# Side-chain swaps in an antibody Fv against regX3

The target is sensory transduction protein regX3: MKLNEEEKKIFEDFLSFLQLHPELKKWELSSEPVLSLPDLEIDPSQRLVRCNQKEVGLTAKEYSLLCLLTVNNGRVLTYSQIYEKVWGEALTINERGTIGYHVRNLRKKLYSADPHHPFIIESVREVGYRFQTTS

The starting Fv, with heavy (HC) and light (LC) chains each numbered sequentially: VH: QVQLVQSGAEVKKPGASVKVSCKASGYTFTDYSINWVRQAPGQGLEWMGWIDPGNGNTDYAQKVQGRVTMTADTSTSTAYMDLRSLRSDDTAVYYCARLLVYPDDEGGPVWGQGTTVTVSS VL: DIVMTQTPLSLSVTPGQPASISCKSSQSLDDPDGDRPLYWYLQKPGQPPQLLIYEVSNRFSGVPDRFSGSGSGTDFTLKISRVEAEDVGIYYCMQDTVYGTTFGQGTKVEIK

Structure prediction before any mutation:
Amino acid sequence: MKLNEEEKKIFEDFLSFLQLHPELKKWELSSEPVLSLPDLEIDPSQRLVRCNQKEVGLTAKEYSLLCLLTVNNGRVLTYSQIYEKVWGEALTINERGTIGYHVRNLRKKLYSADPHHPFIIESVREVGYRFQTTS
Amino acid sequence: QVQLVQSGAEVKKPGASVKVSCKASGYTFTDYSINWVRQAPGQGLEWMGWIDPGNGNTDYAQKVQGRVTMTADTSTSTAYMDLRSLRSDDTAVYYCARLLVYPDDEGGPVWGQGTTVTVSS
Amino acid sequence: DIVMTQTPLSLSVTPGQPASISCKSSQSLDDPDGDRPLYWYLQKPGQPPQLLIYEVSNRFSGVPDRFSGSGSGTDFTLKISRVEAEDVGIYYCMQDTVYGTTFGQGTKVEIK
């Protein structure tokens, strides 16, 4: 089933809200959807990420970045969009540098789990980032 | 204003340990890793490793694996590099650095001033 | 680890003349991610390193336009179109890929 634009926004806002209020996951949700892509599983109920069936230990920012990018698979997200969603604040002057640091570390951790993972986190120069599955 | 301020010079004997501190200010300490880079007299820069203060994860260069421990204290925004079983070839200036992927006009990589560690008998 | 090899290791330049420094990596830095994590630093005597160039060819803020970077794959070049006295120091290339972070050996630039 494909979500329309309003449903995507509500879902994204819900995920962002759950990140800020982890106590609510405890009693409001008996089960949450697992995002499953080739070689990548994200289980929000456990804050668990597996790549090639291996657990990947992510920081809070890396986890939020991965979730945001994978939910928007194939779509370029701007630096401003990423910063607002992950940091939850107004833009700063160093948003690109901050995002780039966390993306670089996230890539290193995913590569360590599977050097041949069938996806990339692509840098779209001067614009932002895109998650893409590869064939 | 982003700053990394390091502890003062140390003189050590072979076999001892040294712990260099790096106090960060002007940014959210847990958002960036701290890299450690050393430079022996008359030699080039040698990356030693990094620590992610947000979760304590580290990655060490092969040359110092087993002799180095990097830690961070988020309550004081201070990173530490502890190098054990010192040898004379560990004599160097030790830098902490916040390295960026895409520095911008008002933010760039920040290096501490360096800490001279001398290992001599 | 990716090995970064700089040539020359030492360069003596008449003021106002160009200089060129080569940096070669032991494996390609071309990244399907679209990043090119190759950096150039200058270390002036008695100072920590200063960033000149990031992502192969982008000048860091405040760096004069006489500095330029270029390259791809395994071959990268820093050029100084007209060397000035303030450019004296040791130049390092650095890579920061999923394989780790490494520096070249450095190129000492002097005025003759």

Nothing here is measured; every structure and every effect on binding is a model's prediction.

## Step 1: HC D52->V and LC V98->Y

Problem: Gain, loss or no change from these swaps?

Solution: A predicted loss. In the parent, the best design so far, HC D52 sits near like-charged target E62, while LC V98 rests against target R107, K108 and Y111. The variant cannot be placed reliably, so contacts cannot assign blame.

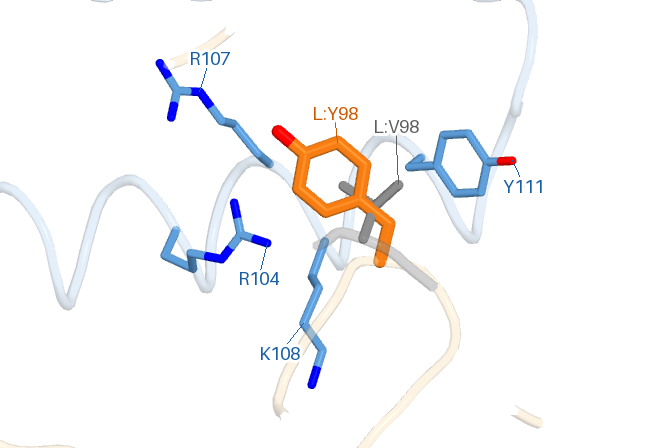
LC V98->Y, old side chain gray and new orange, with target R104, R107, K108 and Y111 in blue. The close-ups each come from a single predicted structure, whose polar contacts are dashed; the discussion ignores those that don't recur across predictions.

## Step 2: HC E106->D and LC D96->Y

Problem: Does this pair strengthen binding?

Solution: No, predicted binding weakens. The parent's HC E106 touches target I93, and LC D96 forms a salt bridge with target R104. Losing that charge pair may matter, but no dependable structure emerges to check.

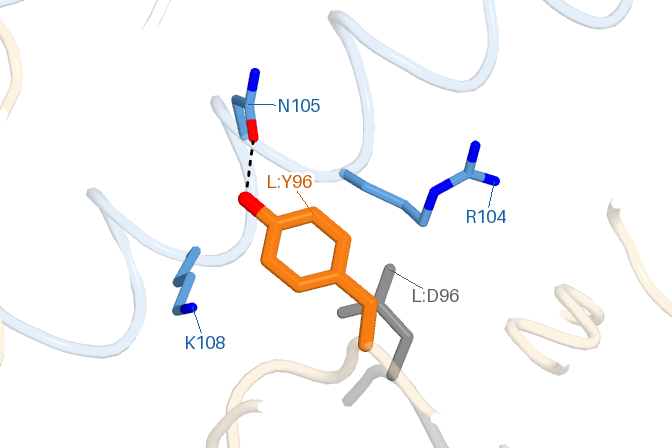
LC D96->Y with target R104, N105 and K108.

## Step 3: LC Y99->F

Problem: Is this swap neutral for binding?

Solution: Yes, about neutral in the model, and the parent stays. Either ring at this CDR-L3 position lies against target Y111, suggesting that the hydroxyl adds little.

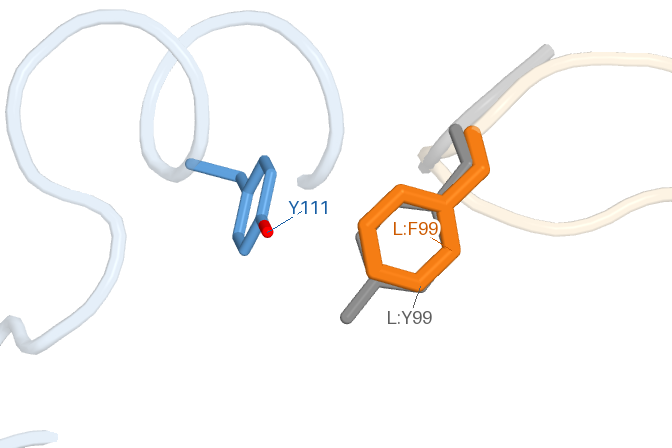
LC Y99->F with target Y111.

## Step 4: HC Y32->Q

Problem: What does this CDR-H1 swap do to the strength of the complex?

Solution: Nothing notable is predicted, so the parent stays. Glutamine keeps contact with target Y101 but gives up tyrosine's hydrogen bonds to target N94 and T98, which therefore seem dispensable.

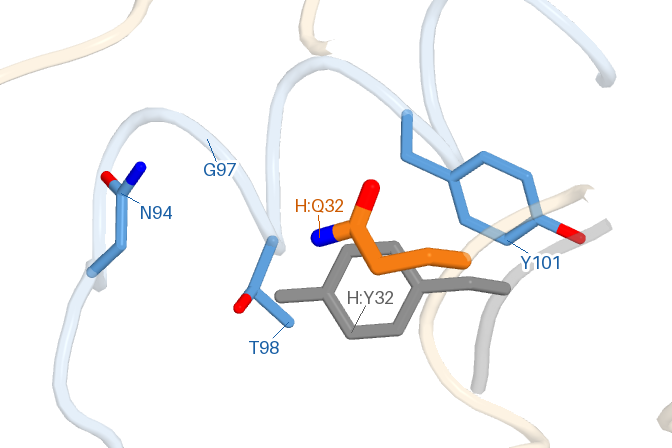
HC Y32->Q with target N94, T98 and Y101.

## Step 5: LC D33->Y and LC Y99->K

Problem: Say whether these swaps hurt or help.

Solution: They help predicted binding, and both enter the new parent. In CDR-L1, LC Y33 trades a salt bridge with target R107 for a backbone hydrogen bond and reaches target I120, offering it a nonpolar ring. LC K99 still touches target Y111. Elsewhere, HC W50 and D52 engage target K109. This step alone cannot divide the credit.

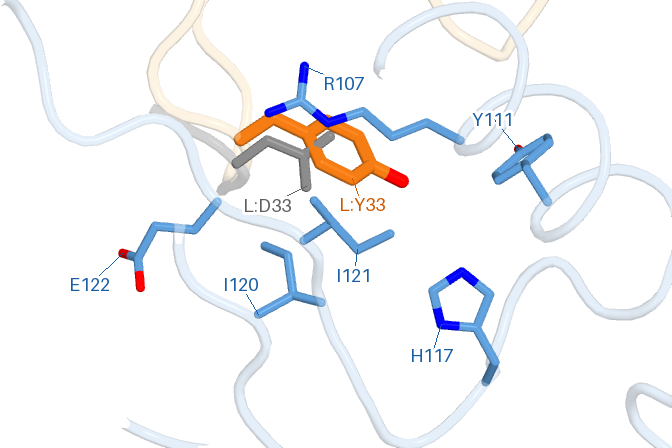
LC D33->Y with target R107, Y111 and I120.

## Step 6: HC Y32->F and LC D96->L

Problem: Describe the change in predicted affinity from this pair.

Solution: Predicted affinity falls. LC D96, in CDR-L3, now pairs with target K108; leucine loses that salt bridge and merely leans on target R104. HC F32 adds contact with target G97 and T98, but the Fv shifts and its contacts with target K109 disappear. Lost charge pairing plausibly outweighs the added packing.

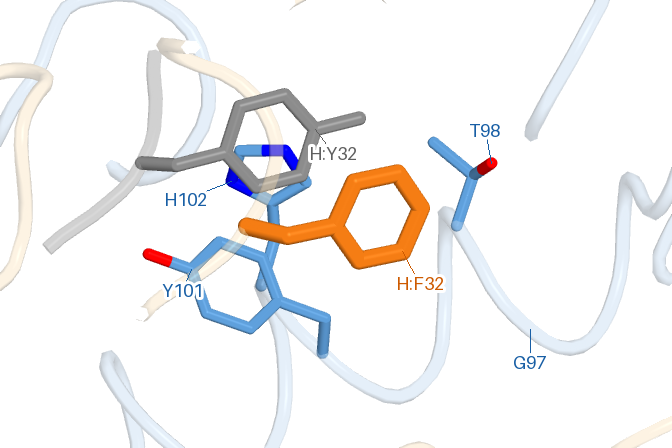
HC Y32->F with target G97, T98 and Y101.

## Step 7: HC V101->G and LC D96->Y

Problem: Do these swaps bring a gain, a loss or no change?

Solution: A computed loss. Glycine removes the packing of HC V101, in CDR-H3, against target G100 and R104. LC Y96 hydrogen-bonds to target N105 but cannot form a salt bridge with target K108. Either swap could be responsible.

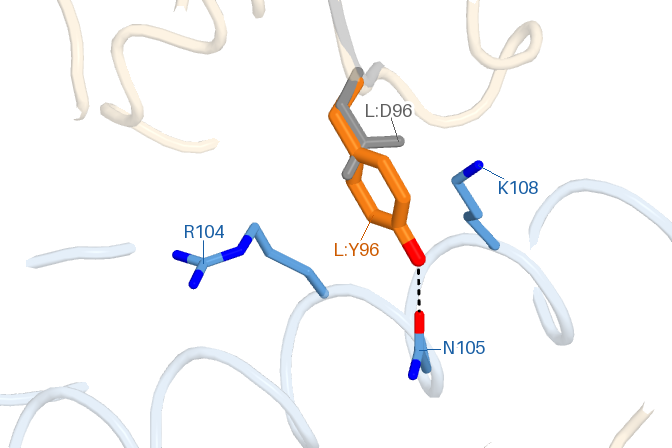
LC D96->Y with target R104, N105 and K108.

## Step 8: LC P37->L and LC K99->R

Problem: Does this pair tighten binding?

Solution: No, modelled binding gets weaker. LC P37 only grazes target R104, and leucine makes no lasting contact. LC R99 meets target Y111 as lysine does. The contacts leave the decline unexplained.

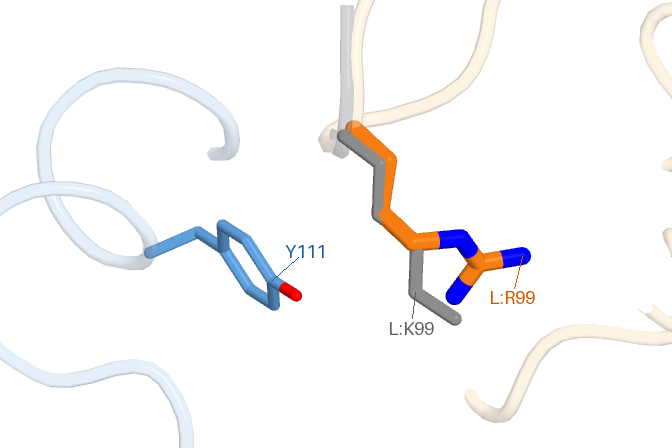
LC K99->R with target Y111.

## Step 9: LC Y33->V

Problem: Is this a neutral change?

Solution: No, it is predicted to be detrimental. Valine still touches target R107 and I120, adds target I121, and keeps the backbone pairing with target S123. However, the hydrogen bond to target R107 goes, as does HC W50's contact with target K109. A small nonpolar group apparently cannot replace tyrosine here.

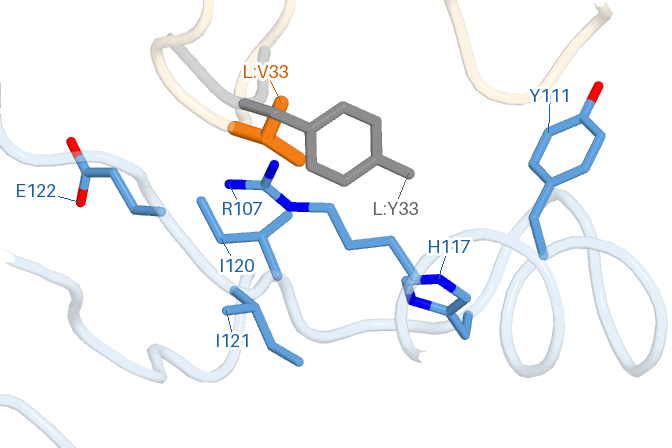
LC Y33->V with target R107, I120 and I121.

## Step 10: LC Y33->F and LC K99->W

Problem: What do these swaps do to the complex?

Solution: They weaken it in the model. LC F33 lies against target R107 and Y111, losing target I120 and the hydrogen bonds made by LC Y33. LC W99 has no stable partner. Tyrosine's hydroxyl may help position the ring, though the second swap clouds that inference.

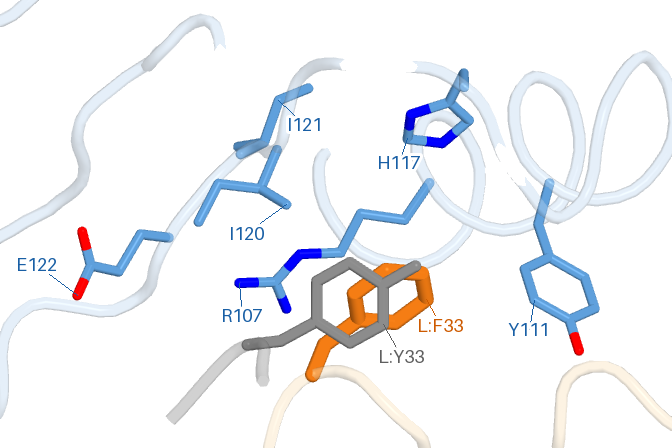
LC Y33->F with target R107, Y111 and I120.

## Step 11: HC Y32->F and LC K99->Y

Problem: Say whether this pair helps or hurts.

Solution: It hurts predicted binding. HC F32 adds contact with target T98, and LC Y99 retains target Y111. Further off, HC D31 leaves target K61 and HC W50 leaves target K109, so the cost may be indirect.

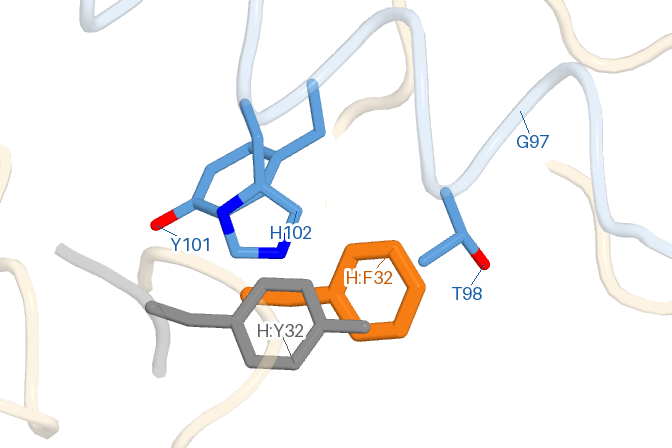
HC Y32->F with target T98, Y101 and H102.

## Step 12: HC Y32->F and LC P37->Y

Problem: How does predicted affinity respond to these swaps?

Solution: Predicted affinity drops. HC F32 stays against target Y101. LC Y37 gains a hydrogen bond to target R107, but LC P32 leaves target I120 and LC Y33 loses one hydrogen bond to target S123. Replacing proline may disturb CDR-L1, which would also fit step 8.

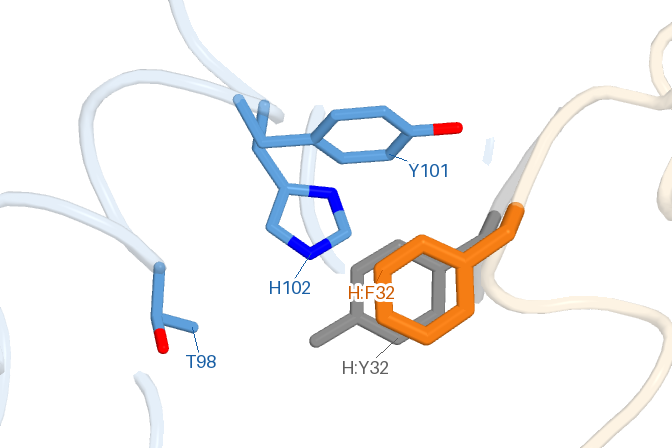
HC Y32->F with target T98, Y101 and H102.

## Step 13: LC V98->L

Problem: Gain, loss or no change from this swap?

Solution: A modelled loss. Leucine touches target R107, K108 and Y111 just as valine does, yet LC P32, Y33 and K99 each lose an interaction. The extra bulk probably displaces neighbours along this target helix.

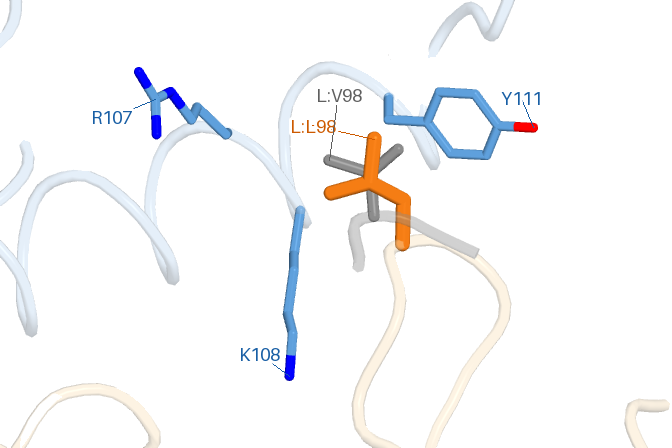
LC V98->L with target R107, K108 and Y111.

## Step 14: LC D35->Y

Problem: Does this CDR-L1 swap strengthen binding?

Solution: No, predicted binding becomes far weaker. The parent's aspartate forms salt bridges with target R104 and R107 and hydrogen-bonds to target S123. The variant has no trustworthy placement, but a bulky, uncharged ring presumably suits those arginines poorly.

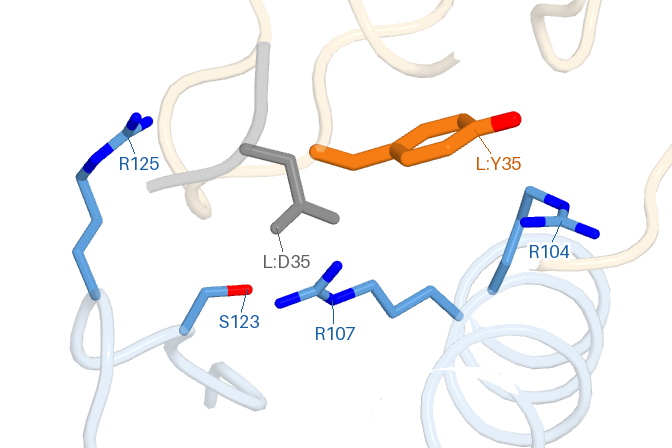
LC D35->Y with target R104, R107 and S123.

## Step 15: HC P109->E

Problem: Is this CDR-H3 swap neutral?

Solution: No, it is predicted to be beneficial, and it is kept. Neither residue touches the target consistently. HC V101 gains contact with target Y101, while HC D31 and L100 lose contacts. The loop may settle differently, but direct contacts do not explain the gain.

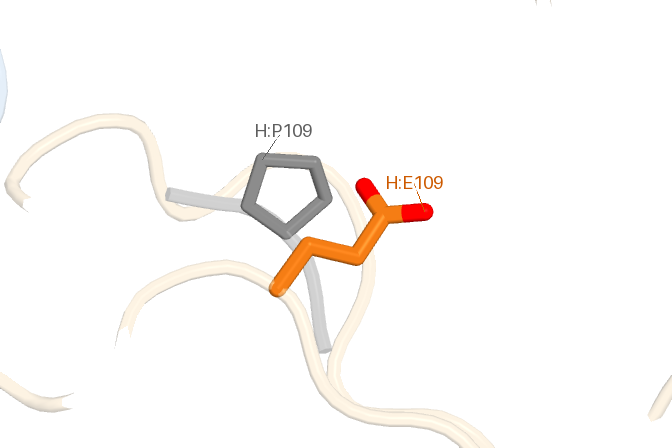
HC P109->E, with no target residue near enough to draw.

## The best design and what the target favors

The best design carries LC D33->Y, LC Y99->K and HC P109->E: VH: QVQLVQSGAEVKKPGASVKVSCKASGYTFTDYSINWVRQAPGQGLEWMGWIDPGNGNTDYAQKVQGRVTMTADTSTSTAYMDLRSLRSDDTAVYYCARLLVYPDDEGGEVWGQGTTVTVSS VL: DIVMTQTPLSLSVTPGQPASISCKSSQSLDDPYGDRPLYWYLQKPGQPPQLLIYEVSNRFSGVPDRFSGSGSGTDFTLKISRVEAEDVGIYYCMQDTVKGTTFGQGTKVEIK

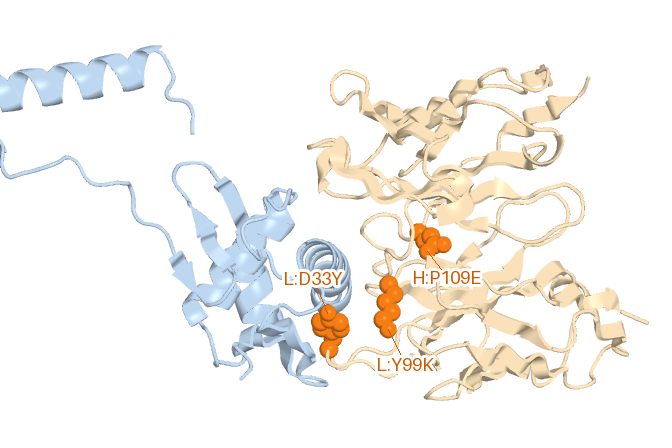
The final complex, target pale blue and binder pale orange, with side chains differing from the start as orange spheres.

Its predicted binding is far better than the start's, with moderate confidence in the modelled interface.

The predictions favor acidic side chains facing the target's basic helix: LC D35 at target R107, LC E55 at target R104, LC D96 at target K108 and HC D52 at target K109. Of these, only LC D35 is tested alone. They also favor tyrosine at LC 33, spanning target R107 and I120, compact valine at LC 98, and glutamate over proline at HC 109.

HC 32 and LC 99 each tolerate a swap in the starting design, though no step isolates a preference there. The predictions argue against exchanging the interface aspartates for uncharged groups, shrinking LC Y33, enlarging LC V98 and, less certainly, replacing LC P37 or HC V101.